# Designing an antibody Fv against the KCTD9 KHA domain

The target is the KHA domain of mouse BTB/POZ domain-containing protein KCTD9.

Target sequence: RVTLFLNGSPSNGKVVAVYGTLSDLLSVASSKLGIKATSVYNGKGGLIDDIALIRDDDVLFVCEGEPFIDPQTDARPPGG

Starting Fv, with VH and VL each numbered sequentially: VH: QVQLQESGPGLVKPSETLSLTCTVSGFSASDSLVHWVRQAPGKGLEWLGVILGNIFIKYNTPFTSRLTISVDTSKNQFSLKLSSVTAADTAVYYCARQEGAYLGHWGQGTLVTVSS VL: EIVLTQSPDFQSVTPKEKVTITCRASQSVSEVLHWYQQKPDQSPKLLIKHASTLLSGIPSRFSGSGSGTDFTLTINSLEAEDAATYYCQQVRSWPFTFGQGTKLEIK

The predicted pose of the binder on its target:
């Protein structure tokens, strides 16, 4: 199983089971997050293009085609 | 229910700093991307920038030297400051919440006029 | 930066007629293009997300199509309340951009 976050919404994770293909994962993500999921990234900004790259307890970020927002490398607000 | 409301002065003198506040409810200011968009009278929409809590900010390129977007999560408020304003900065300013890949909720907008 | 060019800029239309608005992107945005309606003195309102998905509560006379660089918003049987300015928006890449707008008026 893995935890899914909507890209840009870091506080609202959904736990899902992973089986089948990447397309199956995107379908579950779409239903769970109420979006039209097109891509999944890991926490380091890596695009997941093969279901075999996913490990149990991974934290994954789901996008609908918008730019991925990396909560670690993009956390550099100006002046703040 | 998600709400956003812009506020600030209606009139700003040239060369001064325009300051606006966006107060939000129905979601935490730390949990969503909030965008600023403006619209000069009779003109189209212009994207200014976006913020996600204290972890991500991006500005539209022409504004990088003059624009500051910030958040006060304890007050559920976003702020916009635009320095060195001219008449070209006269516009209705909107804040909007990103939902998935689209701007689903917008504030009412607030008109800021830059004039002597 | 991805430039969105709408056509027409302005159209005066008769109620009940079919209206077509186009949006052309300077490079592919896949399906990540949205349509907003803005009535006078109001904030923009999202009508269609991802080129073709109609938001809940939006009348079925509105529809959208397209992928890549060419997109169309259609109003099947125009009603007086549809007089507004319509904007396309891409969110495929930073910076996010809007088309210049298409203003519809009732004859």
């Amino acid at each position: 199983r893995v935890t899914l976050f909507l890209n840009g919404s870091p506080s609202n994770g959904k736990v899902v089971a992973v089986y089948g293909t990447l397309s199956d994962l995107l379908s579950v993500a779409s239903s769970k997050l109420g979006i039209k999921a097109t891509s999944v990234y890991n926490g380091k900004g890596g695009l997941i293009d093969d279901i075999a790259l996913i490990r149990d307890d991974d934290v994954l970020f789901v996008c609908e085609g918008e730019p991925f927002i990396d909560p670690q490398t993009d956390a550099r607000p100006p002046g703040g | 229910q998600v709400q956003l409301q812009e506020s600030g002065p209606g009139l700003v003198k040239p060369s001064e700093t325009l300051s606006l506040t966006c107060t939000v409810s129905g979601f935490s200011a730390s949990d969503s991307l909030v965008h600023w968009v403006r619209q000069a009278p009779g003109k189209g929409l212009e994207w200014l920038g976006v913020i996600l809590g204290n972890i991500f900010i991006k500005y539209n390129t022409p504004f990088t030297s003059r624009l500051t977007i910030s958040v006060d999560t304890s007050k559920n408020q976003f702020s916009l400051k635009l320095s060195s304003v001219t008449a070209a900065d006269t516009a209705v300013y909107y804040c909007a919440r990103q939902e998935g890949a689209y701007l689903g909720h917008w504030g009412q907008g607030t008109l800021v006029t830059v004039s002597s | 930066e991805i430039v969105l060019t709408q056509s027409p800029d302005f159209q005066s239309v008769t109620p009940k007629e079919k209206v077509t608005i186009t949006c052309r992107a300077s490079q592919s945005v896949s399906e990540v293009l949205h349509w907003y309606q803005q009535k006078p003195d109001q904030s923009p309102k999202l009508l269609i997300k991802h080129a073709s998905t109609l938001l809940s509560g939006i009348p079925s006379r509105f529809s959208g199509s397209g992928s890549g660089t060419d997109f169309t918003l259609t109003i099947n049987s125009l009603e007086a309340e549809d007089a507004a300015t319509y904007y396309c928006q891409q969110v495929r890449s930073w910076p996010f951009t809007f088309g210049q707008g298409t203003k519809l008026e009732i004859k």

All structures and binding changes here are computed predictions, not measurements.

## The VH loops and CDR-L2

Assuming the VH F56L+I57F variant were built, would it beat the starting design at binding the target?

Prediction: Probably not; it is expected to fall short. The substitutions shift an aromatic ring one place along CDR-H2. Neither design can be placed reliably on the target, so contacts cannot explain the loss.

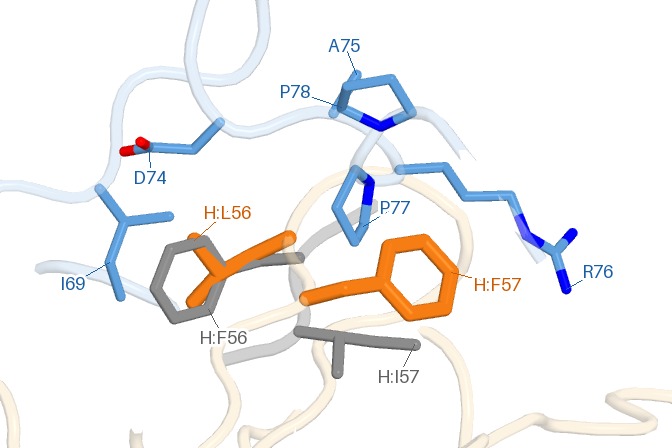
VH F56L+I57F with target I69 and D74 to P78, showing old side chains in gray, new ones in orange and target residues in blue. The close-ups each come from a single predicted structure, whose polar contacts are dashed; some don't hold up in repeat predictions, and the text doesn't count them.

What happens to binding when the Fv carries VH D31N+I57T+G100R?

Prediction: Modelled binding deteriorates. CDR-H1 loses a negative charge, CDR-H2 gains a hydroxyl and CDR-H3 gains a long cation, but the binding mode remains uncertain.

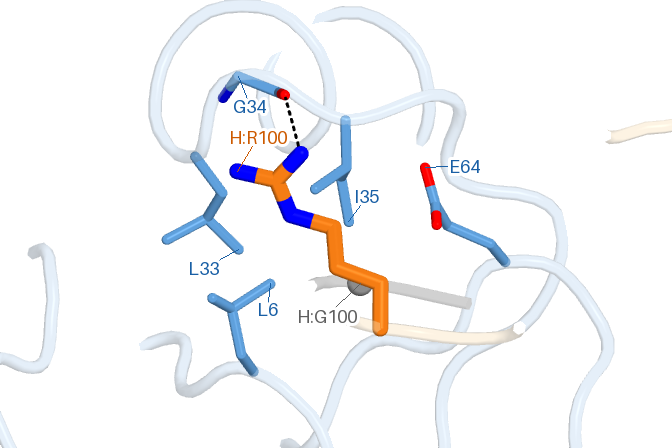
VH G100R with target L6, L33, G34, I35 and E64.

How would VH L33I+Q98R with VL T53E change engagement with the target?

Prediction: Computed engagement weakens. The variant reshapes a CDR-H1 hydrophobe and adds opposite charges to CDR-H3 and CDR-L2, with no dependable contacts to interpret.

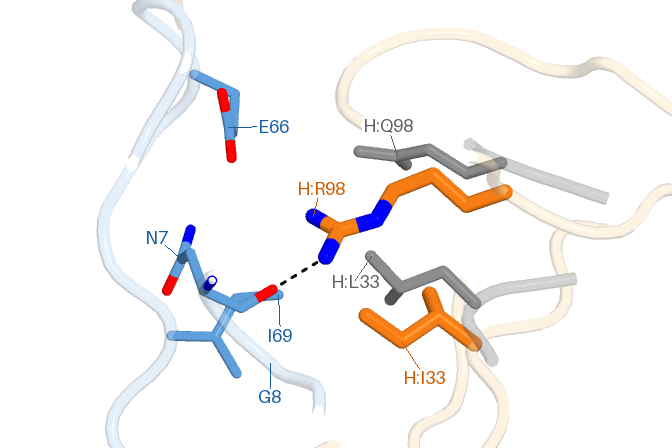
VH L33I+Q98R with target N7, G8, E66 and I69.

Would VH L33I+I55R+I57V, if built, outdo the incumbent, which is still the starting design?

Prediction: Probably not; they are expected to be about even. A CDR-H2 arginine and two conservative hydrophobic substitutions leave the placement unresolved.

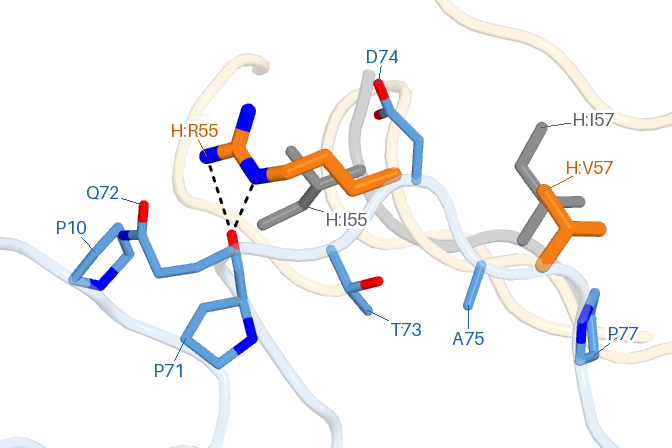
VH I55R+I57V with target P10, P71 to A75 and P77.

What becomes of binding with VH L52E+I55V+F56K?

Prediction: Binding probably deteriorates. Two CDR-H2 hydrophobes become charged and a third shrinks. Without a trustworthy complex, the cause stays open.

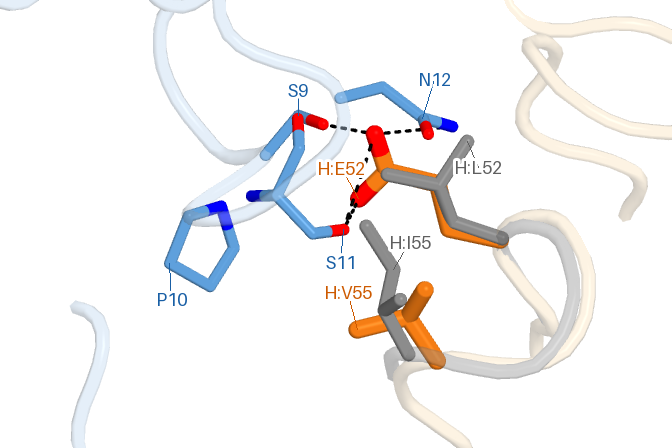
VH L52E+I55V with target S9 to N12, the old binder overlaid on the new pose.

How would VH D31Q+I55K alter engagement?

Prediction: Engagement is expected to weaken. Removing a CDR-H1 acid and adding a CDR-H2 lysine makes the Fv more positive, yet yields no clear binding mode.

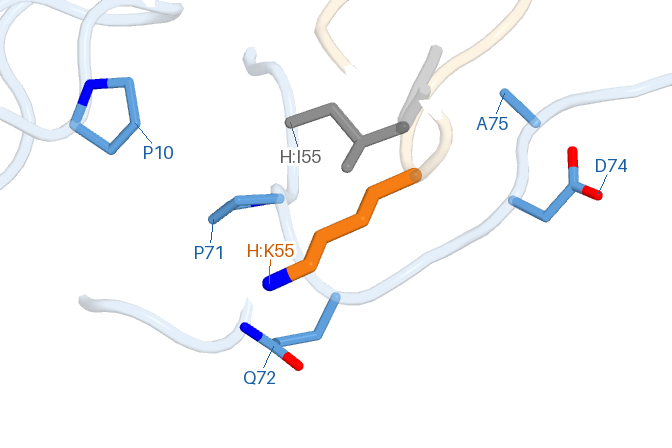
VH I55K with target P10, P71, Q72, D74 and A75.

If VH L33I+I55R+G100R were built, would it bind better than the incumbent?

Prediction: Probably not; it is predicted to do worse. With isoleucine in CDR-H1 and arginines in CDR-H2 and CDR-H3, the contacts remain too uncertain to read. The starting design stays.

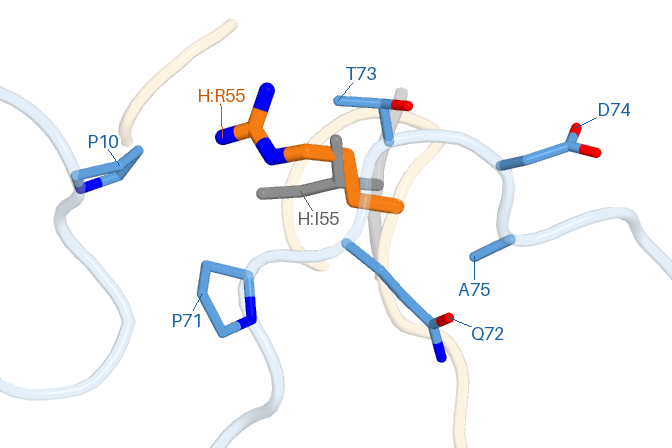
VH I55R with target P10 and P71 to A75.

## Around VH 52 and CDR-L3

What happens to binding when the Fv carries VH S32A+L33I+L52N?

Prediction: Modelled binding improves, and this variant becomes the incumbent. A credible complex now emerges. In CDR-H2, VH N52 hydrogen-bonds to the backbone of target G8 and D70 and rests against target I69. In CDR-H1, VH I33 also meets target I69, while VH A32 makes no consistent contact.

Unlike leucine, asparagine has a compact amide that could link these two target loops. VH L33I has brought no gain in earlier combinations, but no substitution is isolated, so the credit belongs to the set.

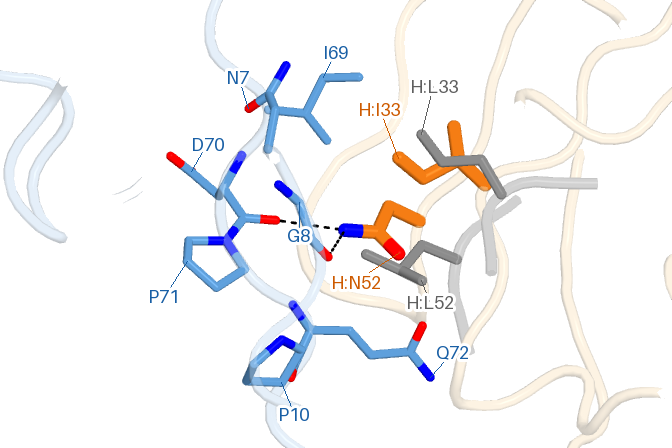
VH L33I+L52N with target N7, G8, P10 and I69 to Q72.

How would VH D31N+N52F with VL V91F affect engagement?

Prediction: Computed engagement weakens sharply, and the placement becomes unreliable. In the incumbent, VH D31 only grazes target S11, and VL V91 in CDR-L3 brushes target G65 to P67. Phenylalanine cannot reproduce the amide hydrogen bonding of VH N52, a plausible cause, although added bulk at VL 91 could also matter.

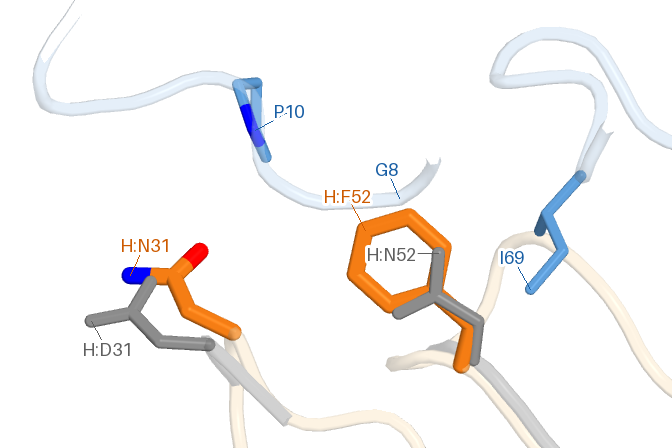
VH D31N+N52F with target G8, P10 and I69, the old binder overlaid on the new pose.

Assuming VH A101K with VL R92N were built, would it beat the incumbent?

Prediction: Probably not; it is expected to fall far short, with no settled binding mode. VH A101 in CDR-H3 lies against target E66 and uses its backbone to hydrogen-bond to target E64. VL R92 in CDR-L3 bonds to the backbone of target G65. Lysine might be too large here despite the nearby acids, and asparagine might lack arginine's reach.

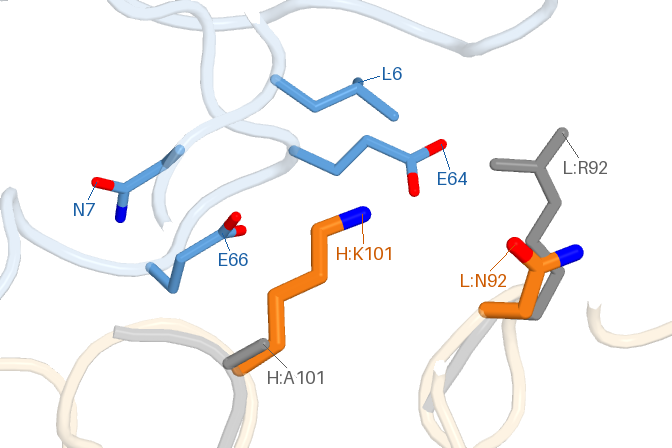
VH A101K and VL R92N with target L6, N7, E64 and E66, the old binder overlaid on the new pose.

## CDR-H2, CDR-H3 and their neighbours

What becomes of binding with VH N54E+G100R and VL T53E?

Prediction: Modelled binding improves slightly, and all three substitutions carry forward. VH G100 only skims target E64 and E66, whereas VH R100 hydrogen-bonds to the backbone of target G34 and lies along target I35 and E64. Its length appears to bring another target loop within reach of CDR-H3.

VL 53 gains a faint contact with target K36, whose charge complements glutamate, and VH 54 has no lasting contact either way. Elsewhere, VH I33 picks up target G8, while VH A101 loses its hydrogen bond to target E64, perhaps limiting the gain.

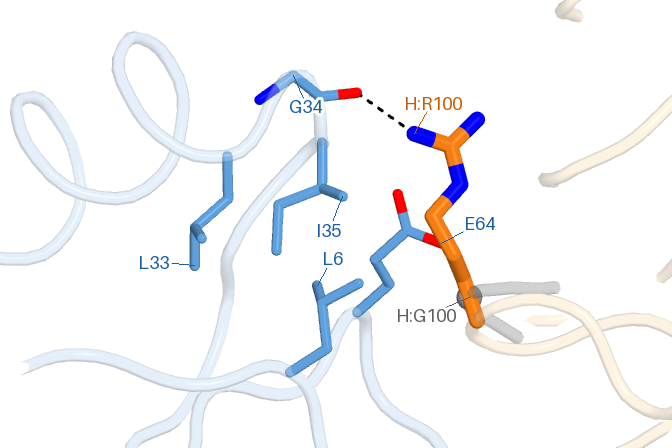
VH G100R with target L6, L33, G34, I35 and E64.

How would VH D31N+N52H with VL R92W change engagement?

Prediction: Engagement is expected to weaken greatly, and the complex loses definition. VH D31 has only its marginal contact with target S11 to lose, but VH N52 and VL R92 both bond to target backbone. Their ring-bearing replacements can donate hydrogen bonds too, though probably not with the same geometry. The individual effects cannot be separated.

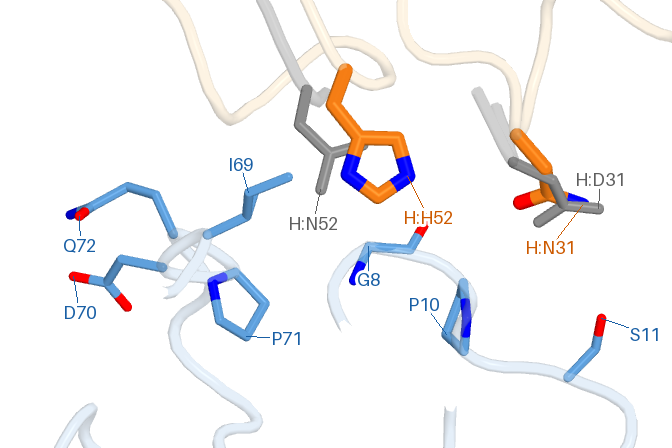
VH D31N+N52H with target G8, P10, S11 and I69 to Q72.

Would VH F56L+Q98L, if built, bind better than the incumbent?

Prediction: Probably not; it is predicted to be much worse, with no reliable placement. VH F56 sits against target I69 and D70, and VH Q98 lightly contacts target E66 and I69. Leucine removes the broad aromatic face at one position and the polar tip at the other, and either loss could be responsible.

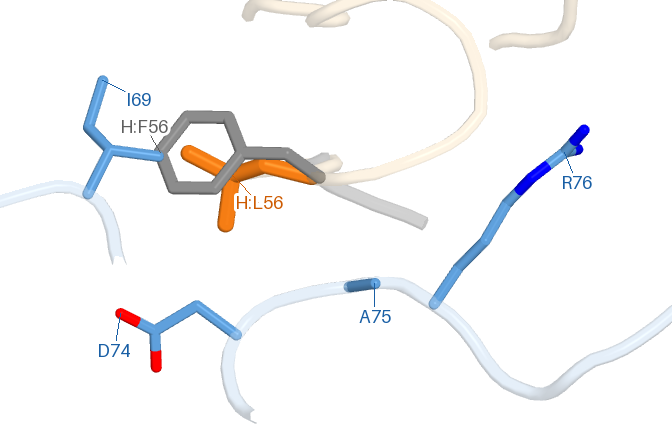
VH F56L with target I69 and D74 to R76, the old binder overlaid on the new pose.

What happens to binding when the Fv carries VH I55R+Q98R?

Prediction: Modelled binding improves greatly, making this variant the incumbent. In place of glutamine's glancing contacts, VH R98 hydrogen-bonds to target S9 and the backbone of target N7. VH R55 just reaches target Q72, where isoleucine has no steady partner. The gain comes even though target E64 loses its packing with VH R100 and its hydrogen bond with VL H50.

The contacts suggest that the long hydrogen-bond donor at VH 98 matters, but the pair is not separated. Both substitutions appear without benefit in variants of the starting design, so their value probably depends on the surrounding residues.

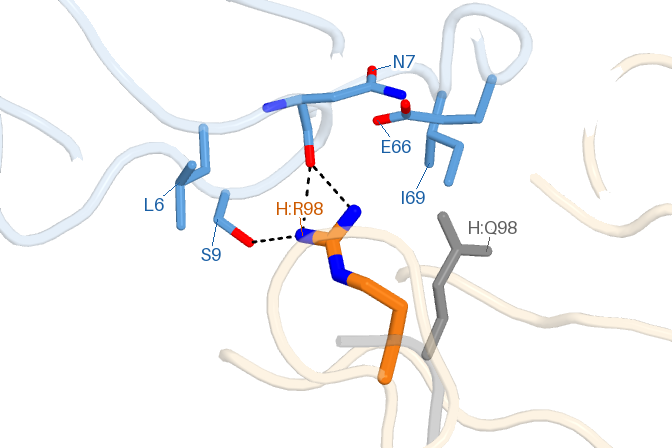
VH Q98R with target L6, N7, S9, E66 and I69.

## The whole interface

The best design carries VH S32A+L33I+L52N+N54E+I55R+Q98R+G100R and VL T53E. It is predicted to bind far better than the start, with moderate confidence in the modelled interface.

Final sequences: VH: QVQLQESGPGLVKPSETLSLTCTVSGFSASDAIVHWVRQAPGKGLEWLGVINGERFIKYNTPFTSRLTISVDTSKNQFSLKLSSVTAADTAVYYCARRERAYLGHWGQGTLVTVSS VL: EIVLTQSPDFQSVTPKEKVTITCRASQSVSEVLHWYQQKPDQSPKLLIKHASELLSGIPSRFSGSGSGTDFTLTINSLEAEDAATYYCQQVRSWPFTFGQGTKLEIK

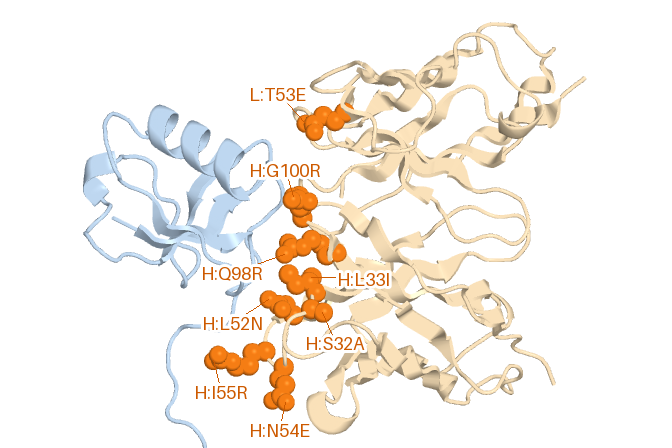
The final complex, with the target pale blue, the binder pale orange and side chains that differ from the start as orange spheres.

The predictions favor polar side chains that reach the backbone of the target's loops. These are a compact asparagine at VH 52 for target G8 and D70, and long arginines at VH 98, VH 100 and VL 92 for target N7, G34 and G65, respectively.

They also favor hydrophobic cover: VH I33, VH F56 and VL W94 around target I69, and VL W94 and F96 over target P67. Small VH A101, together with VL V32 and H50, fits along target E64 to E66, while acidic VL E31 forms a salt bridge with target K36.

They disfavor rings at VH 52, lysine at VH 101, leucines at VH 56 and 98, and loss of the VL 92 arginine, although each warning rests on combined substitutions. Extra positive charge alone does not appear sufficient: the predictions favor arginine chiefly where it finds a hydrogen-bonding partner.